Design review of a minibinder against nuclear protein SET

The target is nuclear protein SET from Sphingomonadaceae, possibly a single domain of it. The site spans two exposed strand edges and the loops beside them, mixing hydrophobic patches with charged residues. The binder is a 64-residue miniprotein.

Target sequence: MTSAPDRATARQDDDDEALEVVRLDELRGLGVRARRAFPAGDVIHRFAGVVSETLCQHSLQVDASRHISGTRYIGYLSHGCDPNARLDMTGFTLAALRDIKAGDIVTVDYAATEDRLHRQFACRCAAPACRGWITGRDERPNAEGEQWLATRDVR

Starting binder: MRPDDEALSDDELERIAEREIAEQLALDPKEIYIDADGRVYDFGEFPSIEEFLEIFRRHFRRSR

Here is the predicted structure of the unmutated complex.
């Protein structure tokens, strides 16, 4: 007979979860919502996952050749051109760049970690300095992106 | 009324993550898992995918 460890019964109350995955809409799909406030600079979440050279739907780039997948929240983060959070792919943390309130959608800049995106897209973040068409940091707009940009005034 | 119906349940998140991990392991069983404390687990040293998935589920359910 094995007793449950006392650790399993302690402190860690139901309120420890900081984040939740939510459906934003059919176009944007899933996103991550903060369940409580985080002051600028706070670590929001420490993540874990499988690191490999294989890409999958919600993997994130760790370094030049490896990706992390199977994370609880991080693969669902939305892109923002003026993001409210930042990933550290060495220490595996998500931290607030500015004050985040309960209910806010957590955003990161995909180009801060990804050399190339699996799929480039038109941004809907509405930030004043929105880049319009979103790519990884080491690529240029693909054919769809070039056409999209040509039909929009660039200033 | 209950919390936001738009949120995915823990069971749904776990099922999606387990499916993705099982698919990766079928392609390359030498992948590694790094937990939130930085501990490294080499998949090629597990006796079965089920034993790995039990470790994964434990950490996934407790991730913050």
């Amino acid at each position: 007979m094995t007793s449950a460890p006392d650790r399993a019964t302690a402190r860690q109350d139901d309120d420890d979860e900081a984040l939740e995955v939510v459906r934003l809409d059919e176009l944007r799909g899933l996103g991550v919502r903060a369940r409580r406030a985080f002051p600028a600079g706070d670590v929001i979440h420490r993540f874990a996952g499988v690191v490999s050279e294989t890409l999958c739907q919600h993997s994130l780039q760790v370094d030049a050749s490896r990706h992390i997948s199977g994370t609880r929240y991080i693969g669902y983060l939305s892109h923002g051109c003026d993001p409210n959070a930042r990933l550290d792919m060495t220490g595996f943390t998500l931290a607030a760049l500015r004050d985040i309130k309960a209910g806010d959608i957590v955003t990161v800049d995909y180009a801060a970690t990804e050399d190339r995106l699996h799929r480039q897209f038109a941004c809907r973040c509405a930030a004043p300095a929105c880049r319009g068409w979103i790519t990884g940091r080491d690529e240029r707009p693909n054919a769809e992106g070039e056409q999209w940009l040509a039909t929009r005034d660039v200033r | 009324m209950r919390p936001d119906d738009e949120a995915l349940s823990d069971d749904e998140l776990e099922r999606i993550a387990e499916r993705e991990i099982a698919e990766q392991l079928a392609l390359d069983p030498k992948e590694i898992y790094i937990d939130a404390d930085g501990r490294v687990y080499d998949f090629g040293e597990f006796p079965s995918i089920e034993e790995f998935l039990e470790i994964f589920r434990r950490h996934f359910r407790r991730s913050r």

All structures here are models, and every outcome is predicted from them rather than measured.

At the start, the binder's N-terminal loop pairs with the target backbone at Val21 and Arg23, and its short strand pairs with target Gly49 and Val51. Its two helices lie against target Val50, Gly70 and Arg72. Each mutant is made from, and compared with, the best design so far, called the reference.

1. When it comes to I32L+I34F, predicted binding gets worse. In the reference, both isoleucines sit in the binder's strand, hydrogen-bond to the target backbone and lean on target Val51, with Ile34 also reaching target Phe92. The mutant cannot be placed reliably. The larger ring at 34 may crowd the paired strands, but the two mutations are not separated.

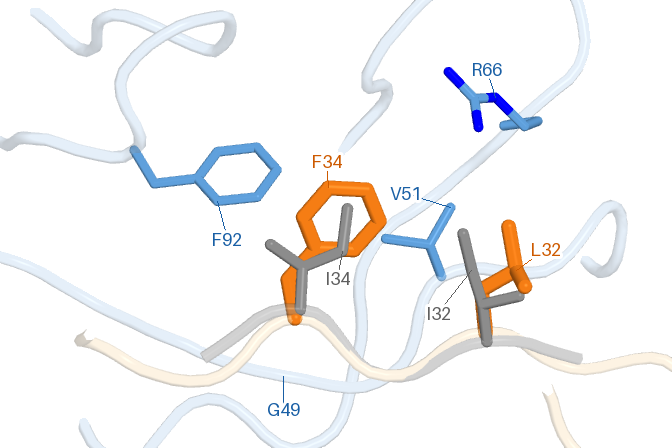
I32L+I34F near target Gly49, Val51 and Phe92, with old side chains in gray, new ones in orange and target residues in blue. Throughout, dashed lines are the polar contacts of just the one model drawn; the text follows the consensus of the predictions, so the two can differ.

2. Computed for E6N+S63Q: tighter binding. Binder Asn6, in the N-terminal loop, keeps the backbone pairing with target Arg23 and adds contact with target Val22 and hydrogen bonds to the Arg23 backbone and Arg33. In the second helix, binder Ser63 hardly reaches the target, whereas the longer Gln63 hydrogen-bonds to the backbone of target Ala48 and rests against target Arg72. Either amide could account for the gain, and both are carried forward.

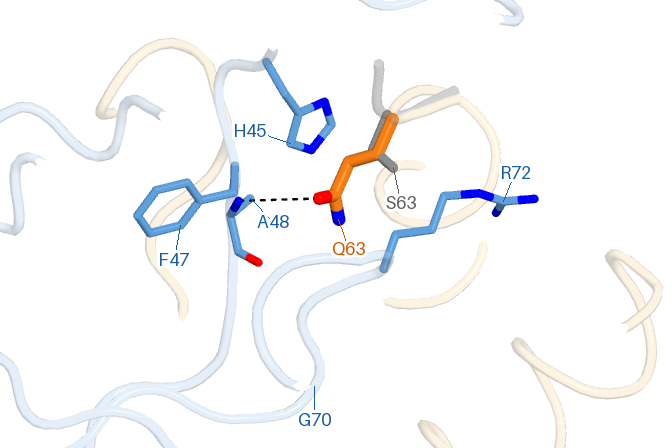
S63Q beside target Phe47, Ala48 and Arg72.

3. Modelled engagement of the target wanes with D28R+K30Y. Both positions lie in the loop before the binder's strand. Asp28 only grazes target Glu53 and Thr54, and Arg28 finds no lasting partner, even with that glutamate nearby. Binder position 30 makes no stable contact as lysine or tyrosine. The contacts do little to explain the loss.

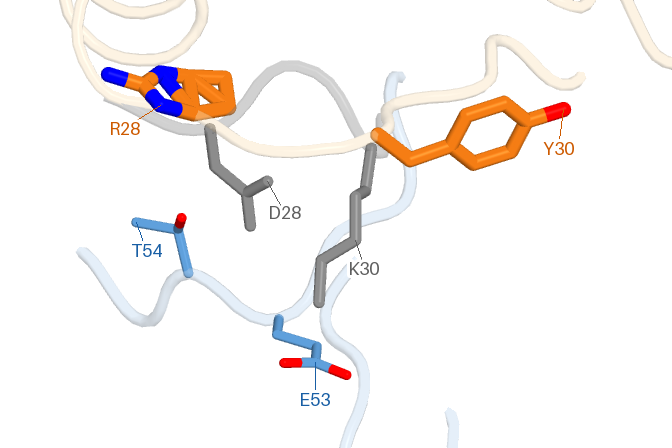
D28R+K30Y near target Glu53 and Thr54.

4. Built into the reference, D4E+I16F+F60L greatly loosens predicted binding. The model gives no trustworthy placement. In the reference, binder Asp4 forms a salt bridge with target Arg33, Ile16 skims target Tyr76, and Phe60 lies against target Arg72 and hydrogen-bonds to it through the backbone. An aromatic face suits arginine, so losing the ring is a plausible cause, though any of the three mutations could be responsible.

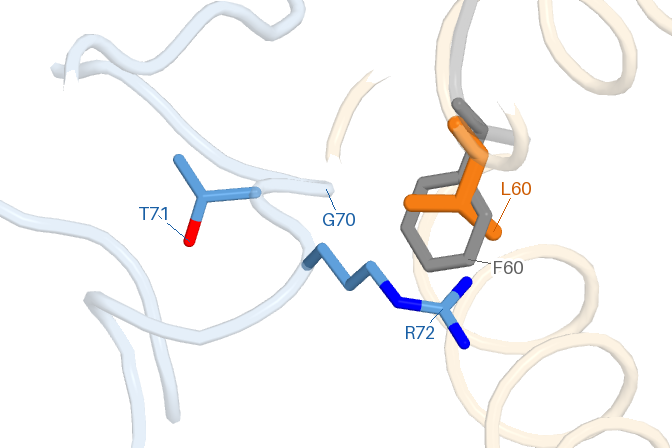
F60L beside target Gly70, Thr71 and Arg72.

5. Relative to the reference, A36L+D37E strengthens the predicted association. In the loop after the binder's strand, Ala36 touches only target Arg46, while Leu36 extends across target Phe47 and Ala48 too. Binder residue 37 stays off the target in either form. The second helix also gains contacts with target Phe47, Val50 and Thr71, although binder Asp4 loses its salt bridge. Leucine's added hydrophobic surface is the likelier contributor, and the pair joins the reference.

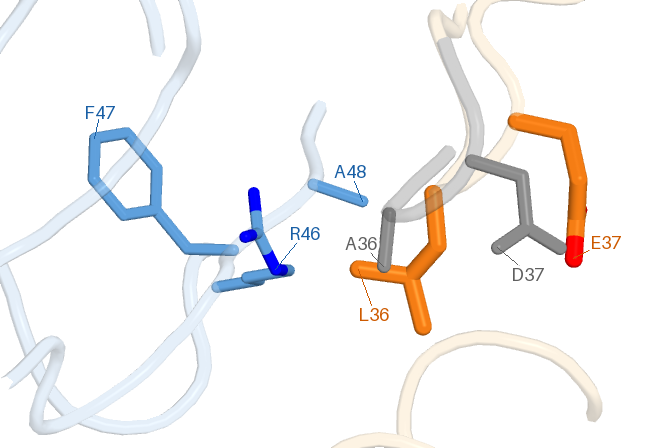
A36L+D37E near target Arg46, Phe47 and Ala48.

6. With I21T+R64E, predicted binding gets much worse. Binder Ile21, in the first helix, normally covers target Val50, Ser69 and Gly70, and the C-terminal Arg64 lies against target Arg72 despite their like charges. The mutant has no dependable bound arrangement. Threonine may be too polar for the Val50 patch, and glutamate may be repelled by the target's acidic N-terminal region.

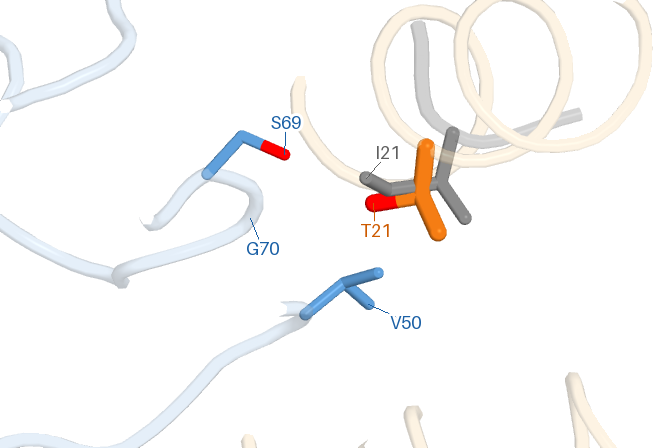
I21T beside target Val50, Ser69 and Gly70.

7. Computed for E20D+E31A: stronger binding. Binder residue 20 only brushes target His58 before and after. Just ahead of the binder's strand, Ala31 gives up most of the contact Glu31 makes with target Val50 and Ser52, but binder Asp28 now settles against target Ser52 and hydrogen-bonds to the backbone of target Glu53. Trimming the glutamate may let this loop approach more closely. Both mutations are kept.

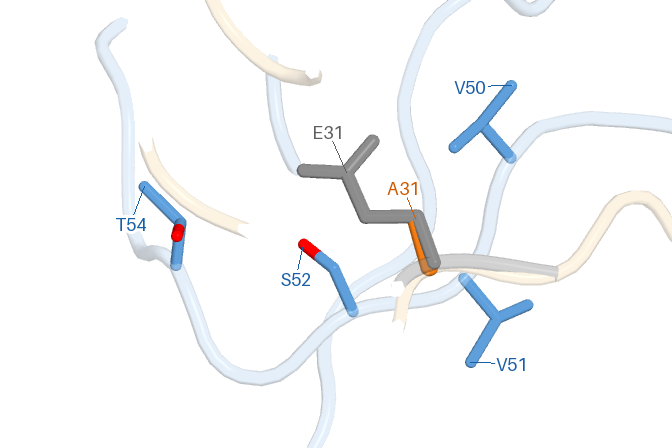
E31A near target Val50, Val51 and Ser52.

8. Engagement of the target is predicted to weaken with L8P+R64M. Binder Pro8 still touches target Val21 and Leu30, but it has no backbone NH, and the pairing with Val21 disappears. Nearby binder Asn6 loses its hydrogen bonds to target Arg23. At the other end, binder Arg64 has a salt bridge to target Glu17 in this reference, while neutral Met64 makes no persistent contact. Both termini give something up.

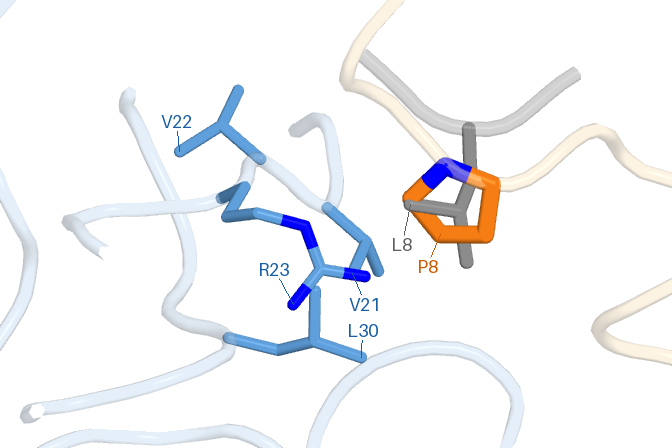
L8P beside target Val21, Arg23 and Leu30.

9. Introduced into the reference, L8P+I32R roughly preserves predicted binding. Proline costs the same backbone bonds, while binder Asp4 regains its salt bridge with target Arg33. Binder Arg32 keeps the strand pairing with target Val51, though it loses side-chain contact there and approaches the like-charged target Arg66. Unless these effects cancel, the result points to R64M as the main liability in mutant 8. The reference is unchanged.

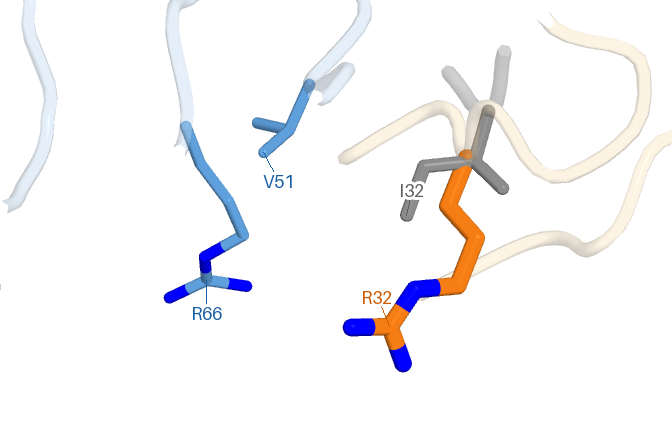
I32R near target Val51 and Arg66.

10. Relative to the reference, L8W+I32L+R64E sharply weakens the predicted association. The binder shifts on the target. Its bulky Trp8 keeps the backbone bond to target Val21 but rests only on target Leu30, and its Leu32 retains just the backbone bond to target Val51. Binder Glu64 loses target Glu17 and Arg72, and the salt bridge from binder Glu12 to target Arg23 breaks. Charge reversal at 64 is again a suspect, though not an isolated one.

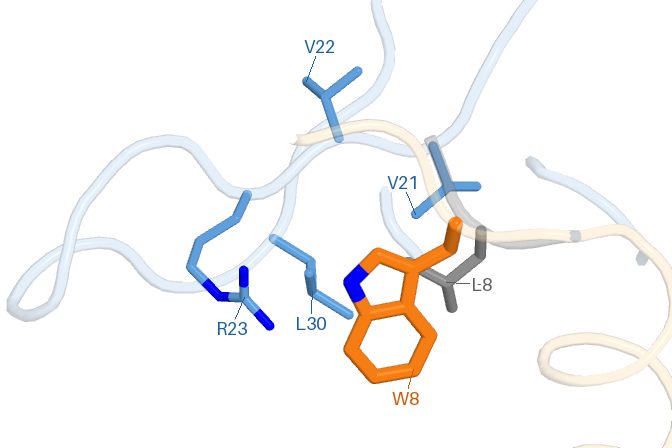
L8W beside target Val21, Arg23 and Leu30.

11. As for E14Y+D28R, predicted binding gets worse. Position 14, in the binder's first helix, has no sustained target contact with either side chain. Binder Arg28 abandons the contacts Asp28 makes with target Ser52 and the Glu53 backbone. D28R is also in mutant 3, which suggests that this loop favors the short, acidic residue.

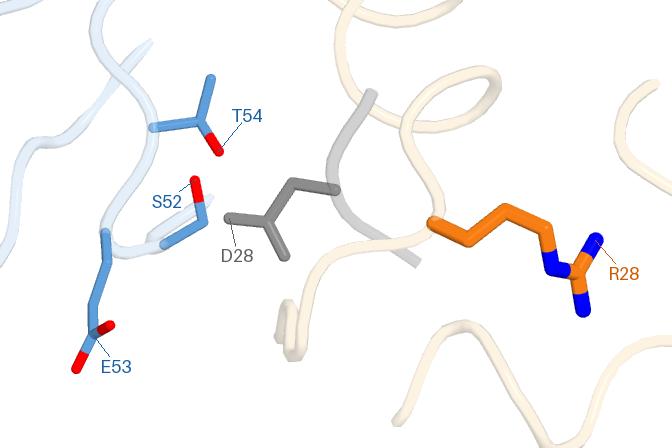
D28R near target Ser52, Glu53 and Thr54.

12. Computed for D28R+R64L: much weaker binding. Binder Arg28 again disengages. Binder Leu64 still touches target Arg72 but cannot form the salt bridge to target Glu17, and binder Phe60 loses its backbone hydrogen bond to Arg72. The drop exceeds those of the other D28R mutants, suggesting that hydrophobic contact at 64 is no substitute for positive charge.

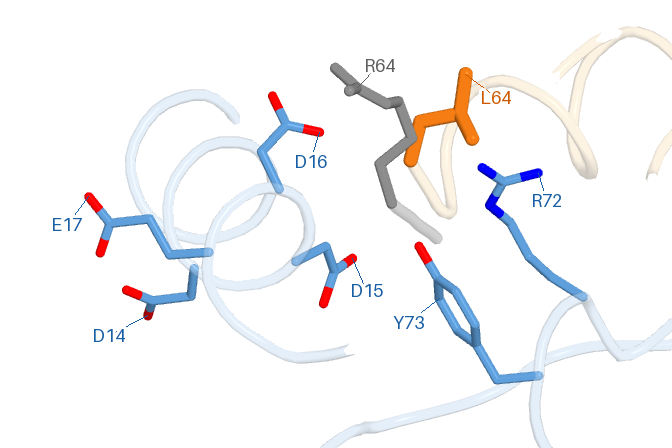
R64L near target Asp14, Glu17 and Arg72.

13. The modelled hold of E12Y+R61Q on the target wanes. Binder Glu12, in the first helix, forms a salt bridge with target Arg23, and Tyr12 offers nothing in its place. Binder residue 61 is at the fringe of target Arg72 as either arginine or glutamine, while binder Phe56 loses touch with target Gly70. The missing ion pair is the simplest explanation.

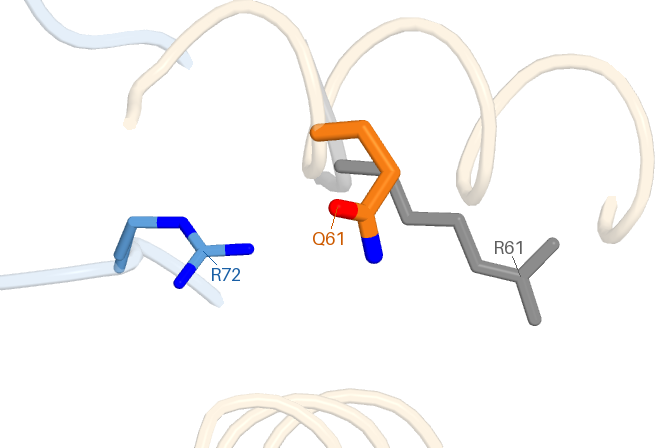
R61Q near target Arg72.

14. Added to the reference, I32P+Q63E loosens predicted binding considerably. Binder Pro32 keeps a backbone bond to target Val51 but loses side-chain contact, and binder Asp28 leaves target Ser52 and Glu53. Binder Glu63 trades the hydrogen bond to the target's Ala48 backbone for bonds to target His45 and the Arg72 backbone. Proline may distort the strand and the preceding loop, and the new polar contacts evidently do not rescue the mutant.

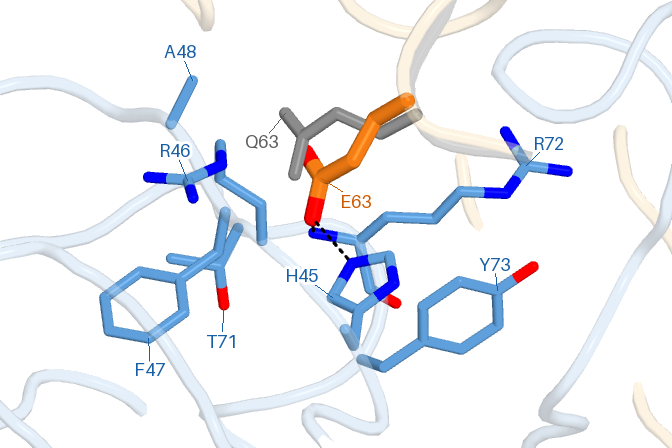
Q63E among target His45, Phe47, Ala48 and Arg72.

15. Relative to the reference, I16A+I32V is predicted to strengthen the association. Binder residue 16 remains marginal to target Tyr76, and Val32 keeps the backbone bond to target Val51 without isoleucine's side-chain contact. The gains appear along the binder's first helix, where Ala17 meets target Gly70 and Asp20 reaches target Cys56 and His58, although binder Asn6 loses some hydrogen bonds. Less bulk may let the helix seat better, and valine is well suited to a strand. Both are carried forward.

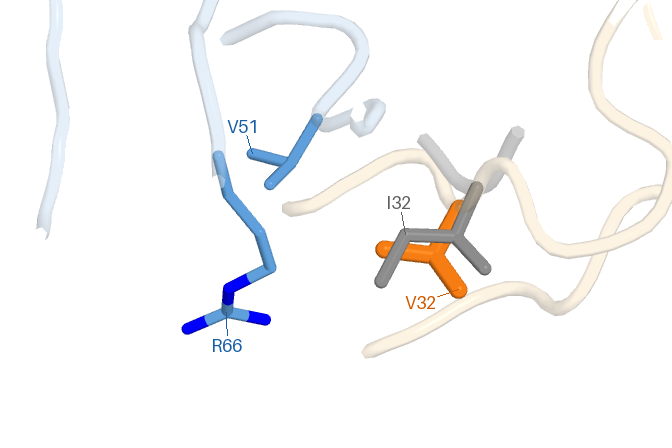
I32V near target Val51 and Arg66.

16. In the case of L8P+Q24V, predicted binding stays about where it is. Binder Pro8 again disrupts pairing with target Val21 and Arg23. In the binder's first helix, Val24 gives up glutamine's hydrogen bonds to target Ser69 and the Thr54 backbone but still fits against target Thr54 and Cys56. Those bonds appear dispensable, perhaps because a nonpolar side chain sheds water more easily. Neither mutation is adopted here.

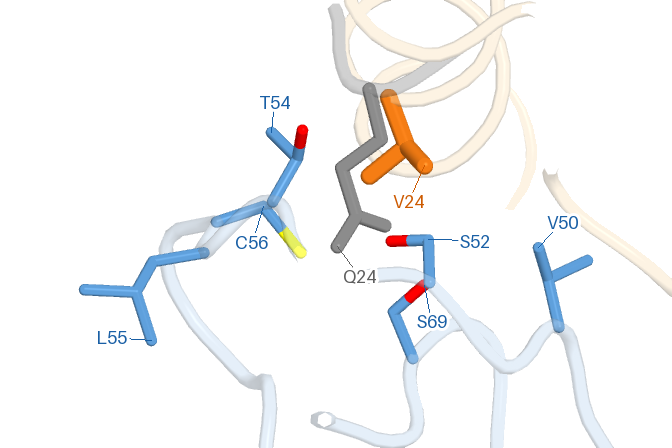
Q24V beside target Thr54, Cys56 and Ser69.

17. Computed for A16E+R64Y: weaker binding. Binder Glu16, like the alanine, scarcely meets target Tyr76. Binder Tyr64 hydrogen-bonds to target Arg72 but forfeits the salt bridge with target Glu17. This fits the other substitutions at 64, all of which remove the positive charge, though a cost from Glu16 cannot be excluded.

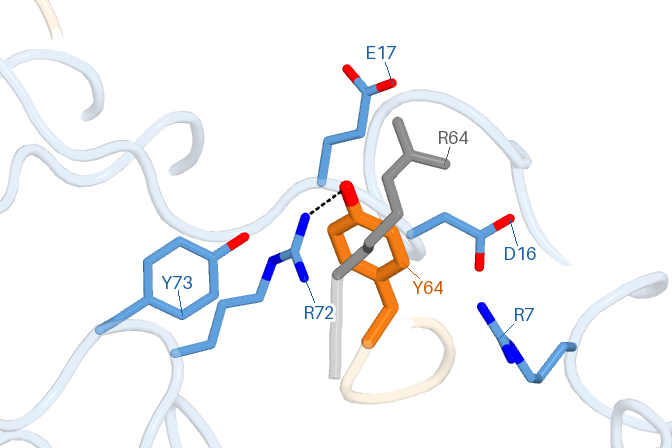
R64Y near target Glu17 and Arg72.

18. Predicted engagement intensifies with P3R+I21V+Q24V. Binder Pro3 is only at the edge of target Arg33, whereas Arg3 forms salt bridges with target Asp14 and Glu17. Binder Val21 stays on target Val50 but releases target Ser69, and binder Val24 again sits against target Thr54 and Cys56. The new ion pairs are an attractive explanation, although the smaller helix side chains may contribute. All three mutations enter the reference.

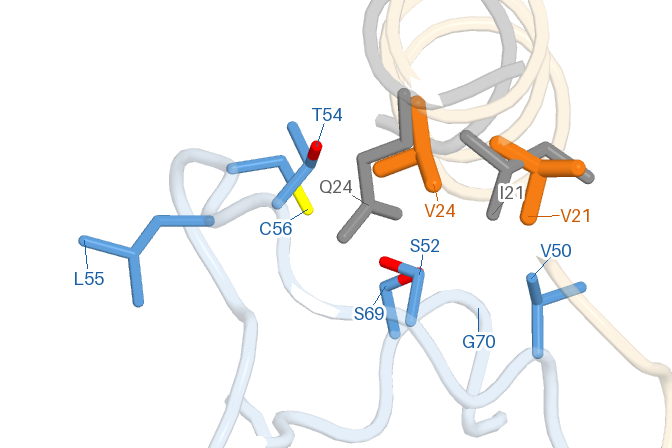
I21V+Q24V near target Val50, Thr54, Cys56 and Ser69.

19. Placed in the reference, M1H+A7F leaves predicted binding essentially unchanged. Binder His1 loses the contact and backbone hydrogen bond that Met1 makes with target Arg35. Binder Phe7 lies against target Val22, which alanine only skirts, while binder Leu8 loses contact with target Arg23. The gain and losses may offset each other, and the reference stands.

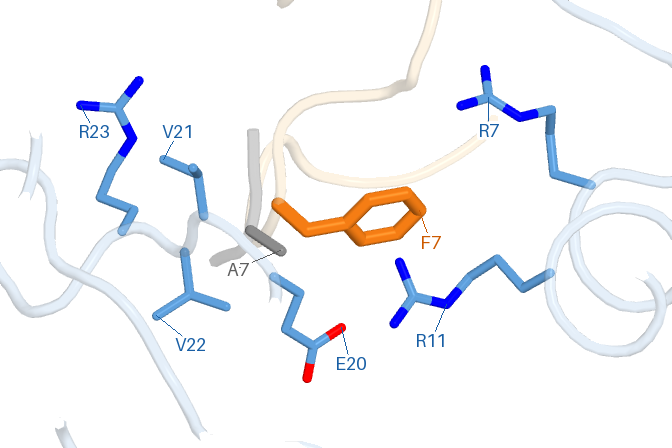
A7F beside target Val21, Val22 and Arg23.

The best design is mutant 18, which carries P3R+E6N+I16A+E20D+I21V+Q24V+E31A+I32V+A36L+D37E+S63Q. Its interface is modelled with confidence, and its predicted binding is far better than that of the starting design.

Final binder: MRRDDNALSDDELERAAERDVAEVLALDPKAVYIDLEGRVYDFGEFPSIEEFLEIFRRHFRRQR

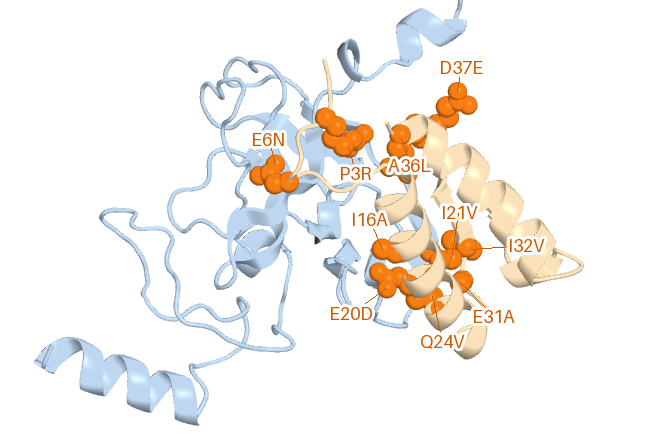
The whole final complex, with the target in pale blue, the binder in pale orange and side chains that differ from the start as orange spheres.

The predictions favor a binder that pairs with both target strand edges and covers the nonpolar surface around them. Binder Val32 and Ile34 pair with target Val51 and Gly49, with Ile34 reaching target Phe92 and Leu36 covering target Arg46 to Ala48. Binder Asn6 and Leu8 pair with target Arg23 and Val21, although mutants with proline at 8 can lose this pairing at little net cost. Along the first helix, compact nonpolar residues are favored: alanine at 16, and valines at 21 and 24 facing target Val50, Thr54 and Cys56. On the second helix, Phe60 and Gln63 lie against target Arg72, with the glutamine also bonding to the target's Ala48 backbone.

The models also favor matched charges at the rim: binder arginines at 3 and 64 for target Asp14 and Glu17, and binder acids at 4, 10 and 12 for target Arg33, Arg72 and Arg23. Binder Asp28 suits the turn at target Ser52 and Glu53.

The clearest things to avoid are replacing binder Arg64 and putting arginine at 28, since every such mutant is predicted to bind less well. Leucine or proline at 32, larger aromatics at 8, 16 or 34, threonine at 21, glutamate at 63 and the loss of Glu12 or Phe60 also merit caution. No mutation is tested alone, so these preferences remain inferences from combinations.